# Varying a minibinder against a Chloroflexia glyoxalase

The starting design is an 86-residue minibinder that lays its β-sheet against a glyoxalase from a Chloroflexia bacterium. Its first strand pairs with the target's arginine-rich tail, which its helix also touches.

Target: MAALRLQHASVPMISGGNEKGRHFYGETLGLTEITPPEVLGTERFVWYTIGDSGDEIHLYTDDRGANSPGQHICIQVDDPVAVRQTLETRGYETSDTDAIPNRPRFFTHDPFGNRVEISAILGPYAWTGLAVAPRPGPGVRPWRRLPRK

Starting binder: MSSDSDEDQPDLATLFVERHGNTVLLLVYIRFPDEPDEIHYYHVVIRNGDLRAYKLTKKNRLLPISDEEYEIIARYLEEEGFTIIR

Predicted starting complex, target first:
């Protein structure tokens, strides 16, 4: 037997918070909303897919409040600089955090107080040496001279 | 095939990170001829032919790039077979 992937994360929202959730996850982060299964009803849930991966985020109504501060999801994005600027322009605060190799990242909070990590992924968790060429492998193109125009 | 007369041109390498639909993520490395001991690292995004790039610092921060850096990266990636719309 094998685990295959993390299929979804569930995130609490307050009663009546569906449009606040849509503003953050749908409009601001650009996630695609999907319809929850009919048997669950739709008033308590707003669901999203992320990009073309098929991974999901499920907002569910839970008036007990946000997850603990140590619990958060991480959403990989292509352009964390643009995402951060958009979040701040739309009134969401962002914060810096400790550096991890090849993971430019920051934290924000959704409108319900849940922490959300936004990160790009640029390579392995190890720093690249100054004179070391990339290792051979899928998608690696070795050093070459760019000719004049 | 470059010639000896290209000694004033940069060297580049790339790592393909991943593709999501029409979005391609790359790490591009540049060694400039006037700084032969230094490798510059760039996070590069190509989405529907639109190229965006940031300089990646050793502290894992993304900084804006110059027009010259953009043109070098765009020319390189076009030669590597990517469609770049300018």
């Amino acid at each position: 037997m094998a685990a295959l992937r993390l299929q979804h994360a569930s995130v609490p929202m307050i009663s009546g918070g569906n449009e606040k959730g849509r503003h953050f996850y749908g409009e601001t982060l650009g996630l695609t909303e999907i319809t929850p299964p009919e048997v669950l009803g739709t008033e308590r849930f707003v669901w999203y897919t992320i990009g073309d991966s098929g991974d999901e985020i499920h907002l569910y109504t839970d008036d007990r409040g946000a997850n603990s501060p140590g619990q958060h999801i991480c959403i990989q994005v292509d352009d964390p600089v643009a995402v951060r600027q958009t979040l701040e322009t739309r009134g969401y605060e962002t914060s810096d955090t400790d550096a991890i190799p090849n993971r430019p990242r920051f934290f924000t909070h959704d409108p319900f107080g849940n922490r959300v990590e936004i990160s790009a992924i640029l390579g392995p968790y190890a720093w690249t040496g100054l004179a070391v060429a990339p290792r051979p492998g899928p998608g690696v193109r070795p050093w070459r001279r760019l000719p004049r125009k | 095939m470059s010639s000896d007369s290209d000694e004033d041109q940069p060297d580049l390498a790339t790592l393909f990170v991943e593709r999501h639909g029409n979005t391609v993520l790359l790490l591009v490395y540049i060694r400039f001829p006037d700084e032969p001991d230094e490798i510059h690292y760039y996070h590069v995004v190509i989405r529907n032919g639109d190229l965006r790039a940031y300089k990646l610092t050793k502290k894992n921060r993304l900084l804006p790039i110059s027009d010259e850096e953009y043109e070098i990266i765009a020319r390189y990636l076009e030669e590597e077979g990517f469609t770049i719309i300018r």

All structures and binding effects here are computed, not measured. Residues belong to the binder unless attributed to the target.

## A13H + E80Q

Problem: Ala13, in the first strand, touches target Pro134 and Trp143, while helical Glu80 forms salt bridges with target Arg141 and Arg144. How do histidine and glutamine compare?

Solution: The candidate ranks about the same, so the start remains the current lead. Neither new residue keeps a steady contact, but the pose shifts and Leu27 meets target Leu122 and Trp127, perhaps compensating.

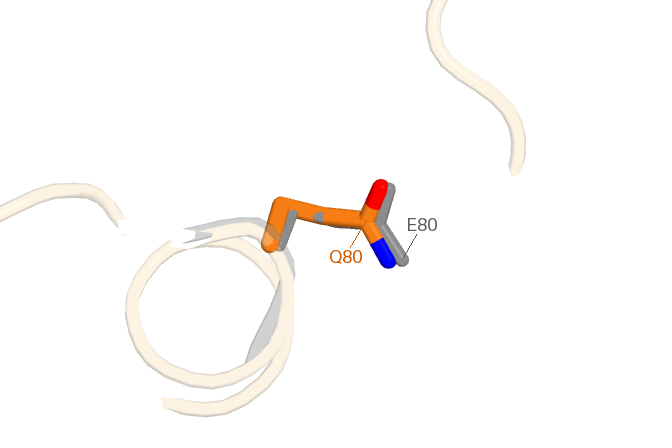
E80Q overlaid on the new pose, old side chain gray and new orange, with no target residue (blue elsewhere) near enough to draw. Only one of the repeated predictions is pictured each time, with dashes for its possible hydrogen bonds; the description keeps to bonds found in a majority of the models.

## S2E + E18H

Problem: Loop residue Ser2 has no lasting contact, and first-strand Glu18 hydrogen-bonds to target Gln76. What do glutamate and histidine do?

Solution: The pair ranks worse. Neither engages the target, making the lost hydrogen bond a plausible cause.

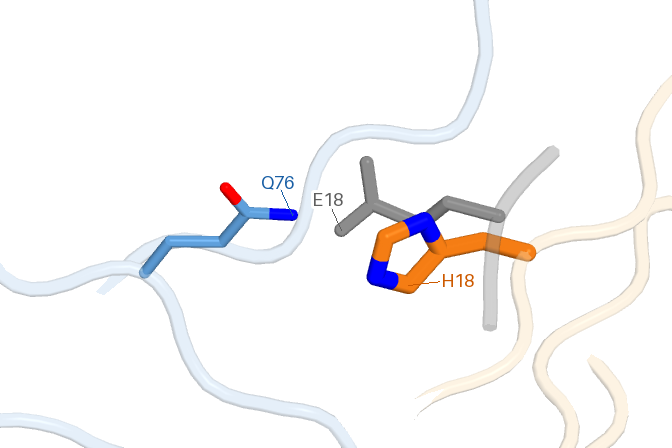
E18H beside target Gln76.

## V45I

Problem: Val45, in the third strand, rests on target Asp78. Does an extra carbon matter?

Solution: The calculation favors isoleucine, and this becomes the current lead. Ile45 reaches target Asp79 as well as Asp78, probably filling the space more snugly.

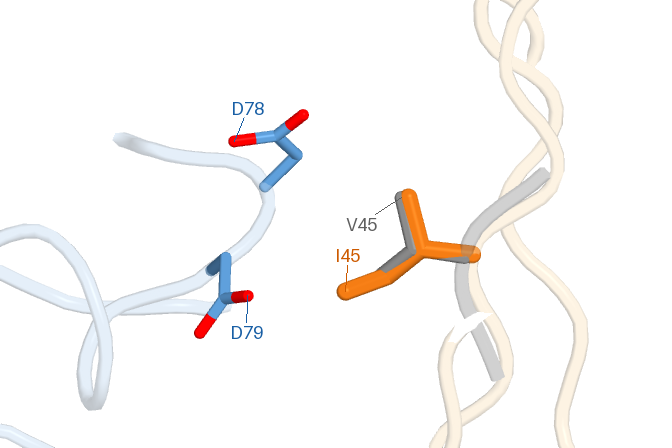
V45I with target Asp78 and Asp79.

## P10Y + L56V

Problem: First-strand Pro10 touches target Leu146 and pairs with its backbone; fourth-strand Leu56 contacts target Leu122. How do tyrosine and valine fare?

Solution: Together they are predicted to improve binding, and both are kept. In a shifted pose, Tyr10 retains the backbone bond and lies against target Pro147 and Arg148, while Val56 still meets target Leu122. Asp8 gains backbone pairing with target Arg148, so a longer strand pairing may contribute.

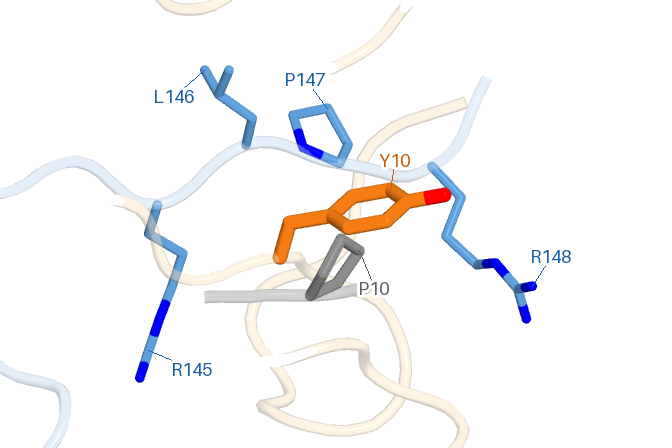
P10Y alongside target Arg145 through Arg148.

## L62F + Y76L

Problem: Fifth-strand Leu62 nestles among target Pro80, Val81 and Pro104, and helical Tyr76 touches target Arg144. What if one gains a ring and the other loses one?

Solution: The calculation disfavors this. Both keep their partners and Phe62 adds target Leu122, but Asn60 loses its hydrogen bond to target Asn102. The bulkier Phe62 may displace its neighbor.

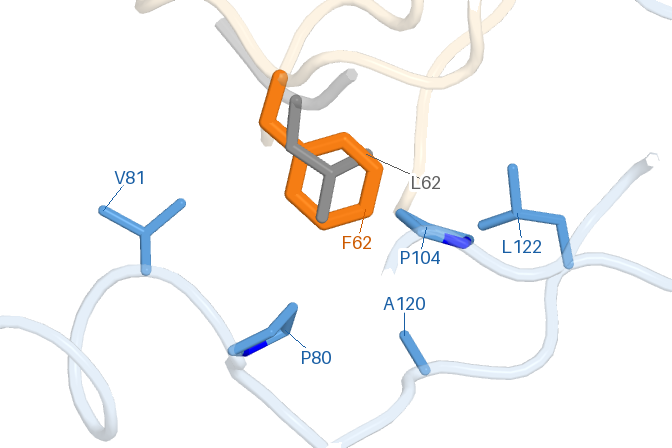
L62F among target Pro80, Val81, Pro104 and Leu122.

## A13S

Problem: Ala13 sits against target Trp143. What does adding a hydroxyl do?

Solution: It is predicted to destabilize the complex. Ser13 keeps that contact and bonds to the backbone of target Arg141, but Leu15 and Phe16 leave target Trp127 and Ile121. The strand may be trading useful hydrophobic packing for polar bonds.

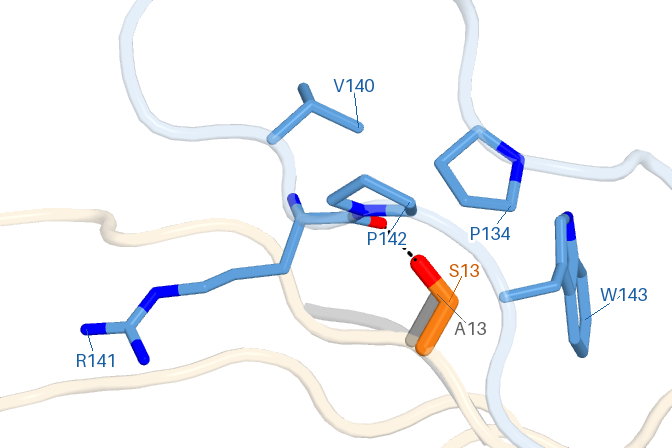
A13S near target Arg141 and Trp143.

## Y29G + N60D

Problem: Second-strand Tyr29 touches target Val140. Fifth-strand Asn60 contacts target Pro101 and bonds to the target backbone at Ile100 and Asn102. How do glycine and aspartate compare?

Solution: The candidate ranks far worse, with no reliable pose from which to read contacts. Possibly aspartate's negative charge is poorly accommodated beside the target loop's backbone carbonyls.

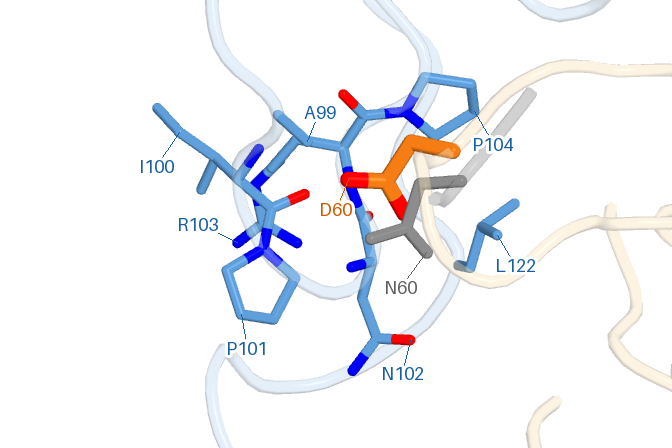
N60D overlaid on the earlier pose, near target Ile100 through Asn102.

## Q9L + L15E

Problem: In the first strand, Gln9 hydrogen-bonds to target Arg145 and touches target Leu146; Leu15 contacts target Trp127. What if their polarities are reversed?

Solution: The mutations are predicted to impair binding. Leu9 touches target Arg145 and Pro147 without the hydrogen bond, Glu15 moves to target Val140, and Phe16 leaves target Ile121 through Gly123. Lost hydrophobic packing is a likely cost.

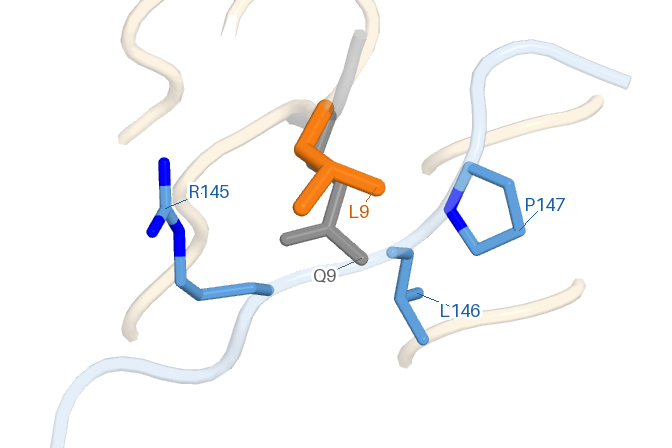
Q9L beside target Arg145 through Pro147.

## Y29G + N60Q

Problem: Tyr29 touches target Val140, and Asn60 holds target Ile100 through Asn102. What happens with glycine and glutamine?

Solution: This pair ranks better and becomes the current lead. Gly29 only grazes target Trp143, while Gln60 contacts target Pro101 and bonds to the backbone of target Asn102. Ala13 and Ile39 gain contacts with target Pro142 and Trp143, perhaps because removing the ring makes room. With Y29G common to both candidates, glutamine clearly outranks aspartate, plausibly by being neutral.

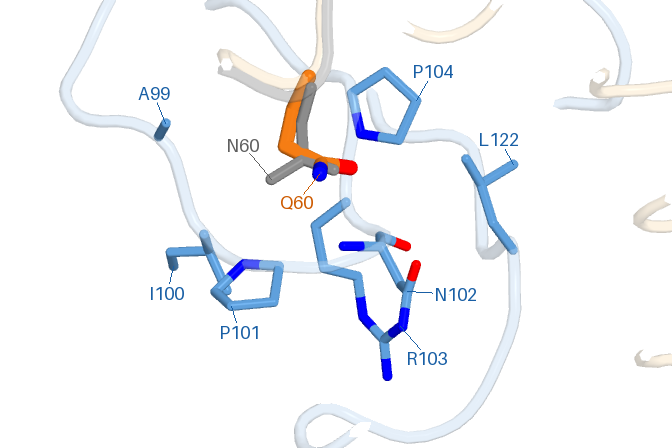
N60Q with target Pro101 and Asn102.

## E68K + E79K

Problem: Helical Glu68 and Glu79 just brush target Arg148 and Leu146, respectively. Does reversing their charges matter?

Solution: The ranking hardly moves, and the current lead stays. Lys68 sits near the like charge of target Arg148 while Lys79 leans on target Leu146, effects that may be small or offsetting.

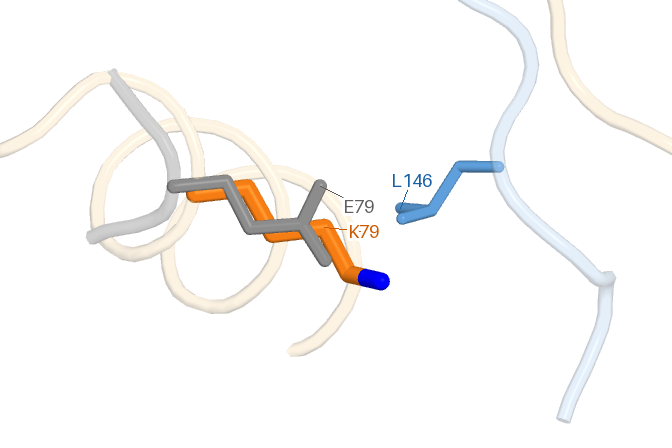
E79K beside target Leu146.

## D11E + Q60G

Problem: First-strand Asp11 touches target Pro136 and forms a salt bridge with target Arg145; Gln60 holds target Pro101 and Asn102. What if one side chain lengthens and the other disappears?

Solution: The calculation disfavors the combination. Glu11 keeps only the salt bridge, and Gly60 merely skims target Pro104. Releasing that target loop is a likely cost.

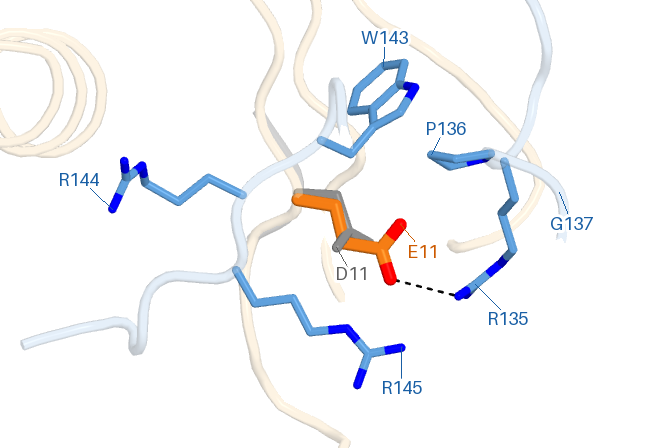
D11E near target Pro136 and Arg145.

## L62Y + E80V

Problem: Leu62 contacts target Pro80, Val81 and Pro104, and Glu80 pairs its charge with target Arg144. How do tyrosine and valine fare?

Solution: They rank worse. Tyr62 keeps the same partners, while Val80 touches target Arg144 without a salt bridge. Either ring bulk or lost charge could be responsible, although the earlier candidate containing E80Q tolerates losing that charge.

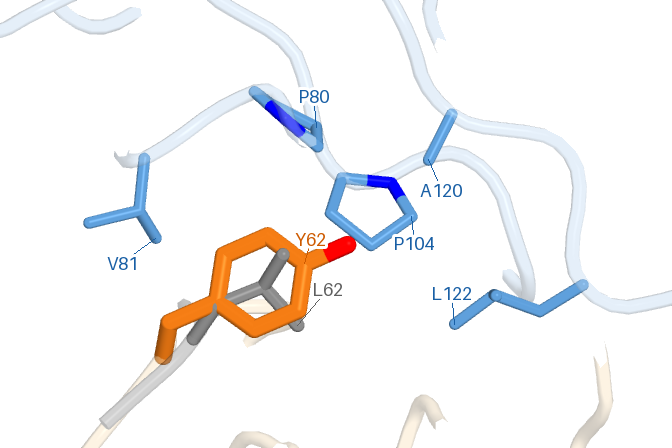
L62Y among target Pro80, Val81 and Pro104.

## L25F

Problem: Second-strand Leu25 lies against target Asp78. What does an aromatic ring change?

Solution: Phenylalanine is predicted to destabilize the complex. It touches the same residue, so the contacts offer no clear explanation; a rigid ring may simply fit less well.

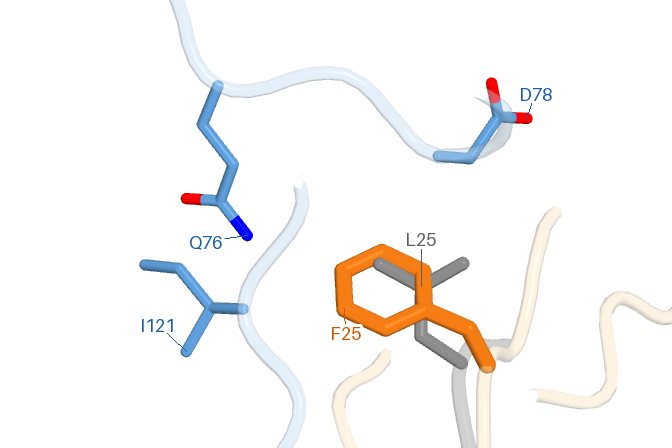
L25F with target Gln76, Asp78 and Ile121.

## D11E + L27Q

Problem: Asp11 engages target Pro136 and Arg145, and second-strand Leu27 touches target Leu122 and Trp127. How do glutamate and glutamine compare?

Solution: The candidate ranks about level, and neither mutation is kept. Glu11 retains the salt bridge. Gln27 hydrogen-bonds to target Asn102 and the backbone of target Leu122, perhaps making up for lost packing.

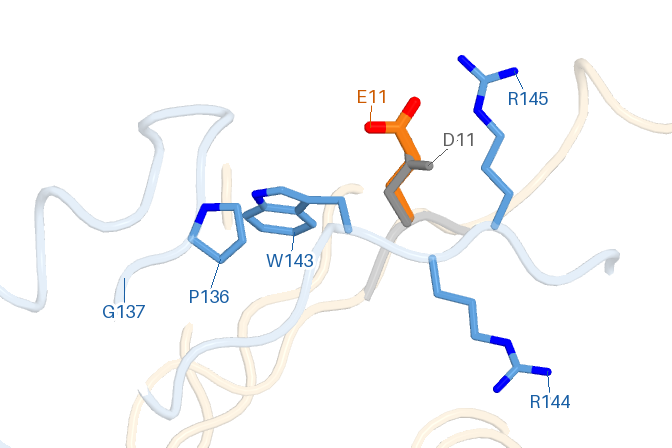
D11E beside target Pro136 and Arg145.

## Y41F + Q60S

Problem: Third-strand Tyr41 touches target Leu130, and Gln60 holds target Pro101 and Asn102. What does trimming both do?

Solution: Predicted binding is essentially unchanged, so the current lead stands. Phe41 keeps the ring contact and Ser60 still bonds to the backbone of target Asn102, which apparently suffices.

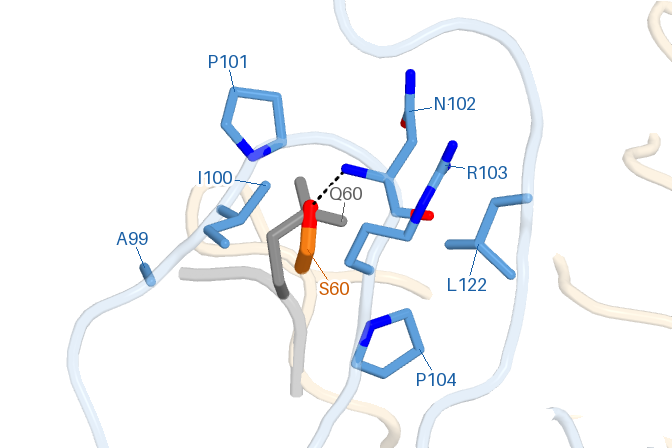
Q60S near target Pro101 and Asn102.

## I39Y + Q60W

Problem: Loop residue Ile39 contacts target Trp143, while Gln60 meets target Pro101 and Asn102. What about large aromatics at both?

Solution: The calculation shows no clear preference, and neither is retained. Tyr39 adds target Ala133, and Trp60 spreads over target Ile100 through Asn102 and Leu130. Broader packing may replace glutamine's hydrogen bond.

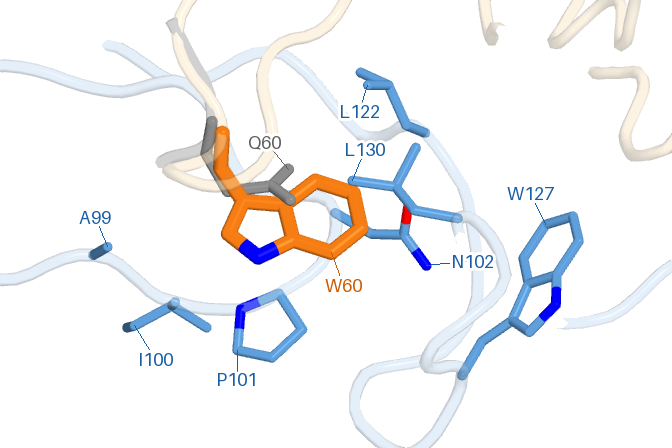
Q60W with target Ile100, Pro101, Asn102 and Leu130.

## T23S + Y41S

Problem: Second-strand Thr23 grazes target Asp78, and Tyr41 rests on target Leu130. What if both become serine?

Solution: The ranking is similar, leaving the current lead in place. Neither serine holds a contact, suggesting that the original ones contribute little.

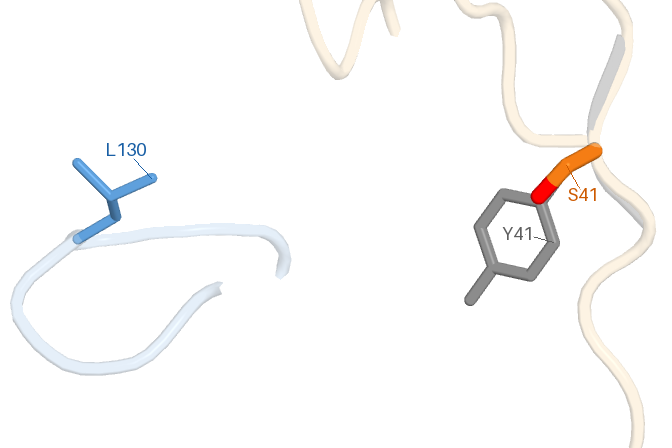
Y41S beside target Leu130.

## P10Y + Y29G + V45I + L56V + N60Q

The best design overall carries these mutations and ranks far better than the start, with a confidently predicted interface.

Final binder: MSSDSDEDQYDLATLFVERHGNTVLLLVGIRFPDEPDEIHYYHVIIRNGDLRAYKVTKKQRLLPISDEEYEIIARYLEEEGFTIIR

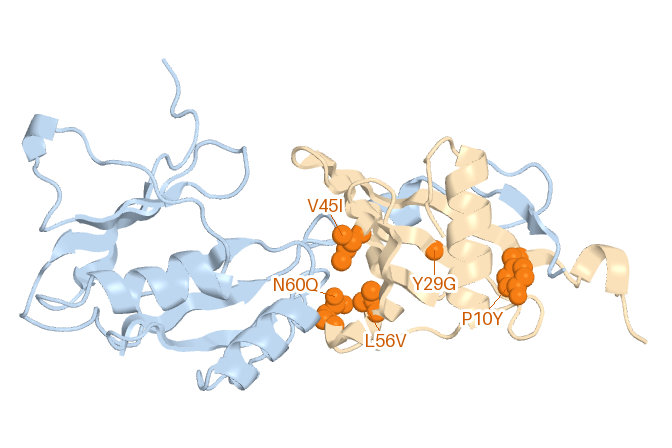
The final complex, target pale blue and binder pale orange, with mutated side chains as orange spheres.

The predictions favor a first strand that pairs with the target's tail through Tyr10 and Leu12, with acidic Asp8, Asp11 and Glu80 meeting target Arg148, Arg145 and Arg144. They also favor small Ala13 against target Trp143, hydrophobic Leu15 and Phe16, and Glu18 bonding to target Gln76, though several of these preferences rest on paired mutations.

Across the sheet, aliphatic Leu25, Ile45 and Leu62 suit target Asp78 through Val81, while His43, Arg52 and Tyr54 supply polar partners. Position 60 appears to need a neutral side chain that engages the loop around target Asn102 by hydrogen bonding or packing. The calculations argue against serine at 13 and phenylalanine at 25 and, less directly, against aspartate or glycine at 60, aromatics at 62 and glutamate at 15.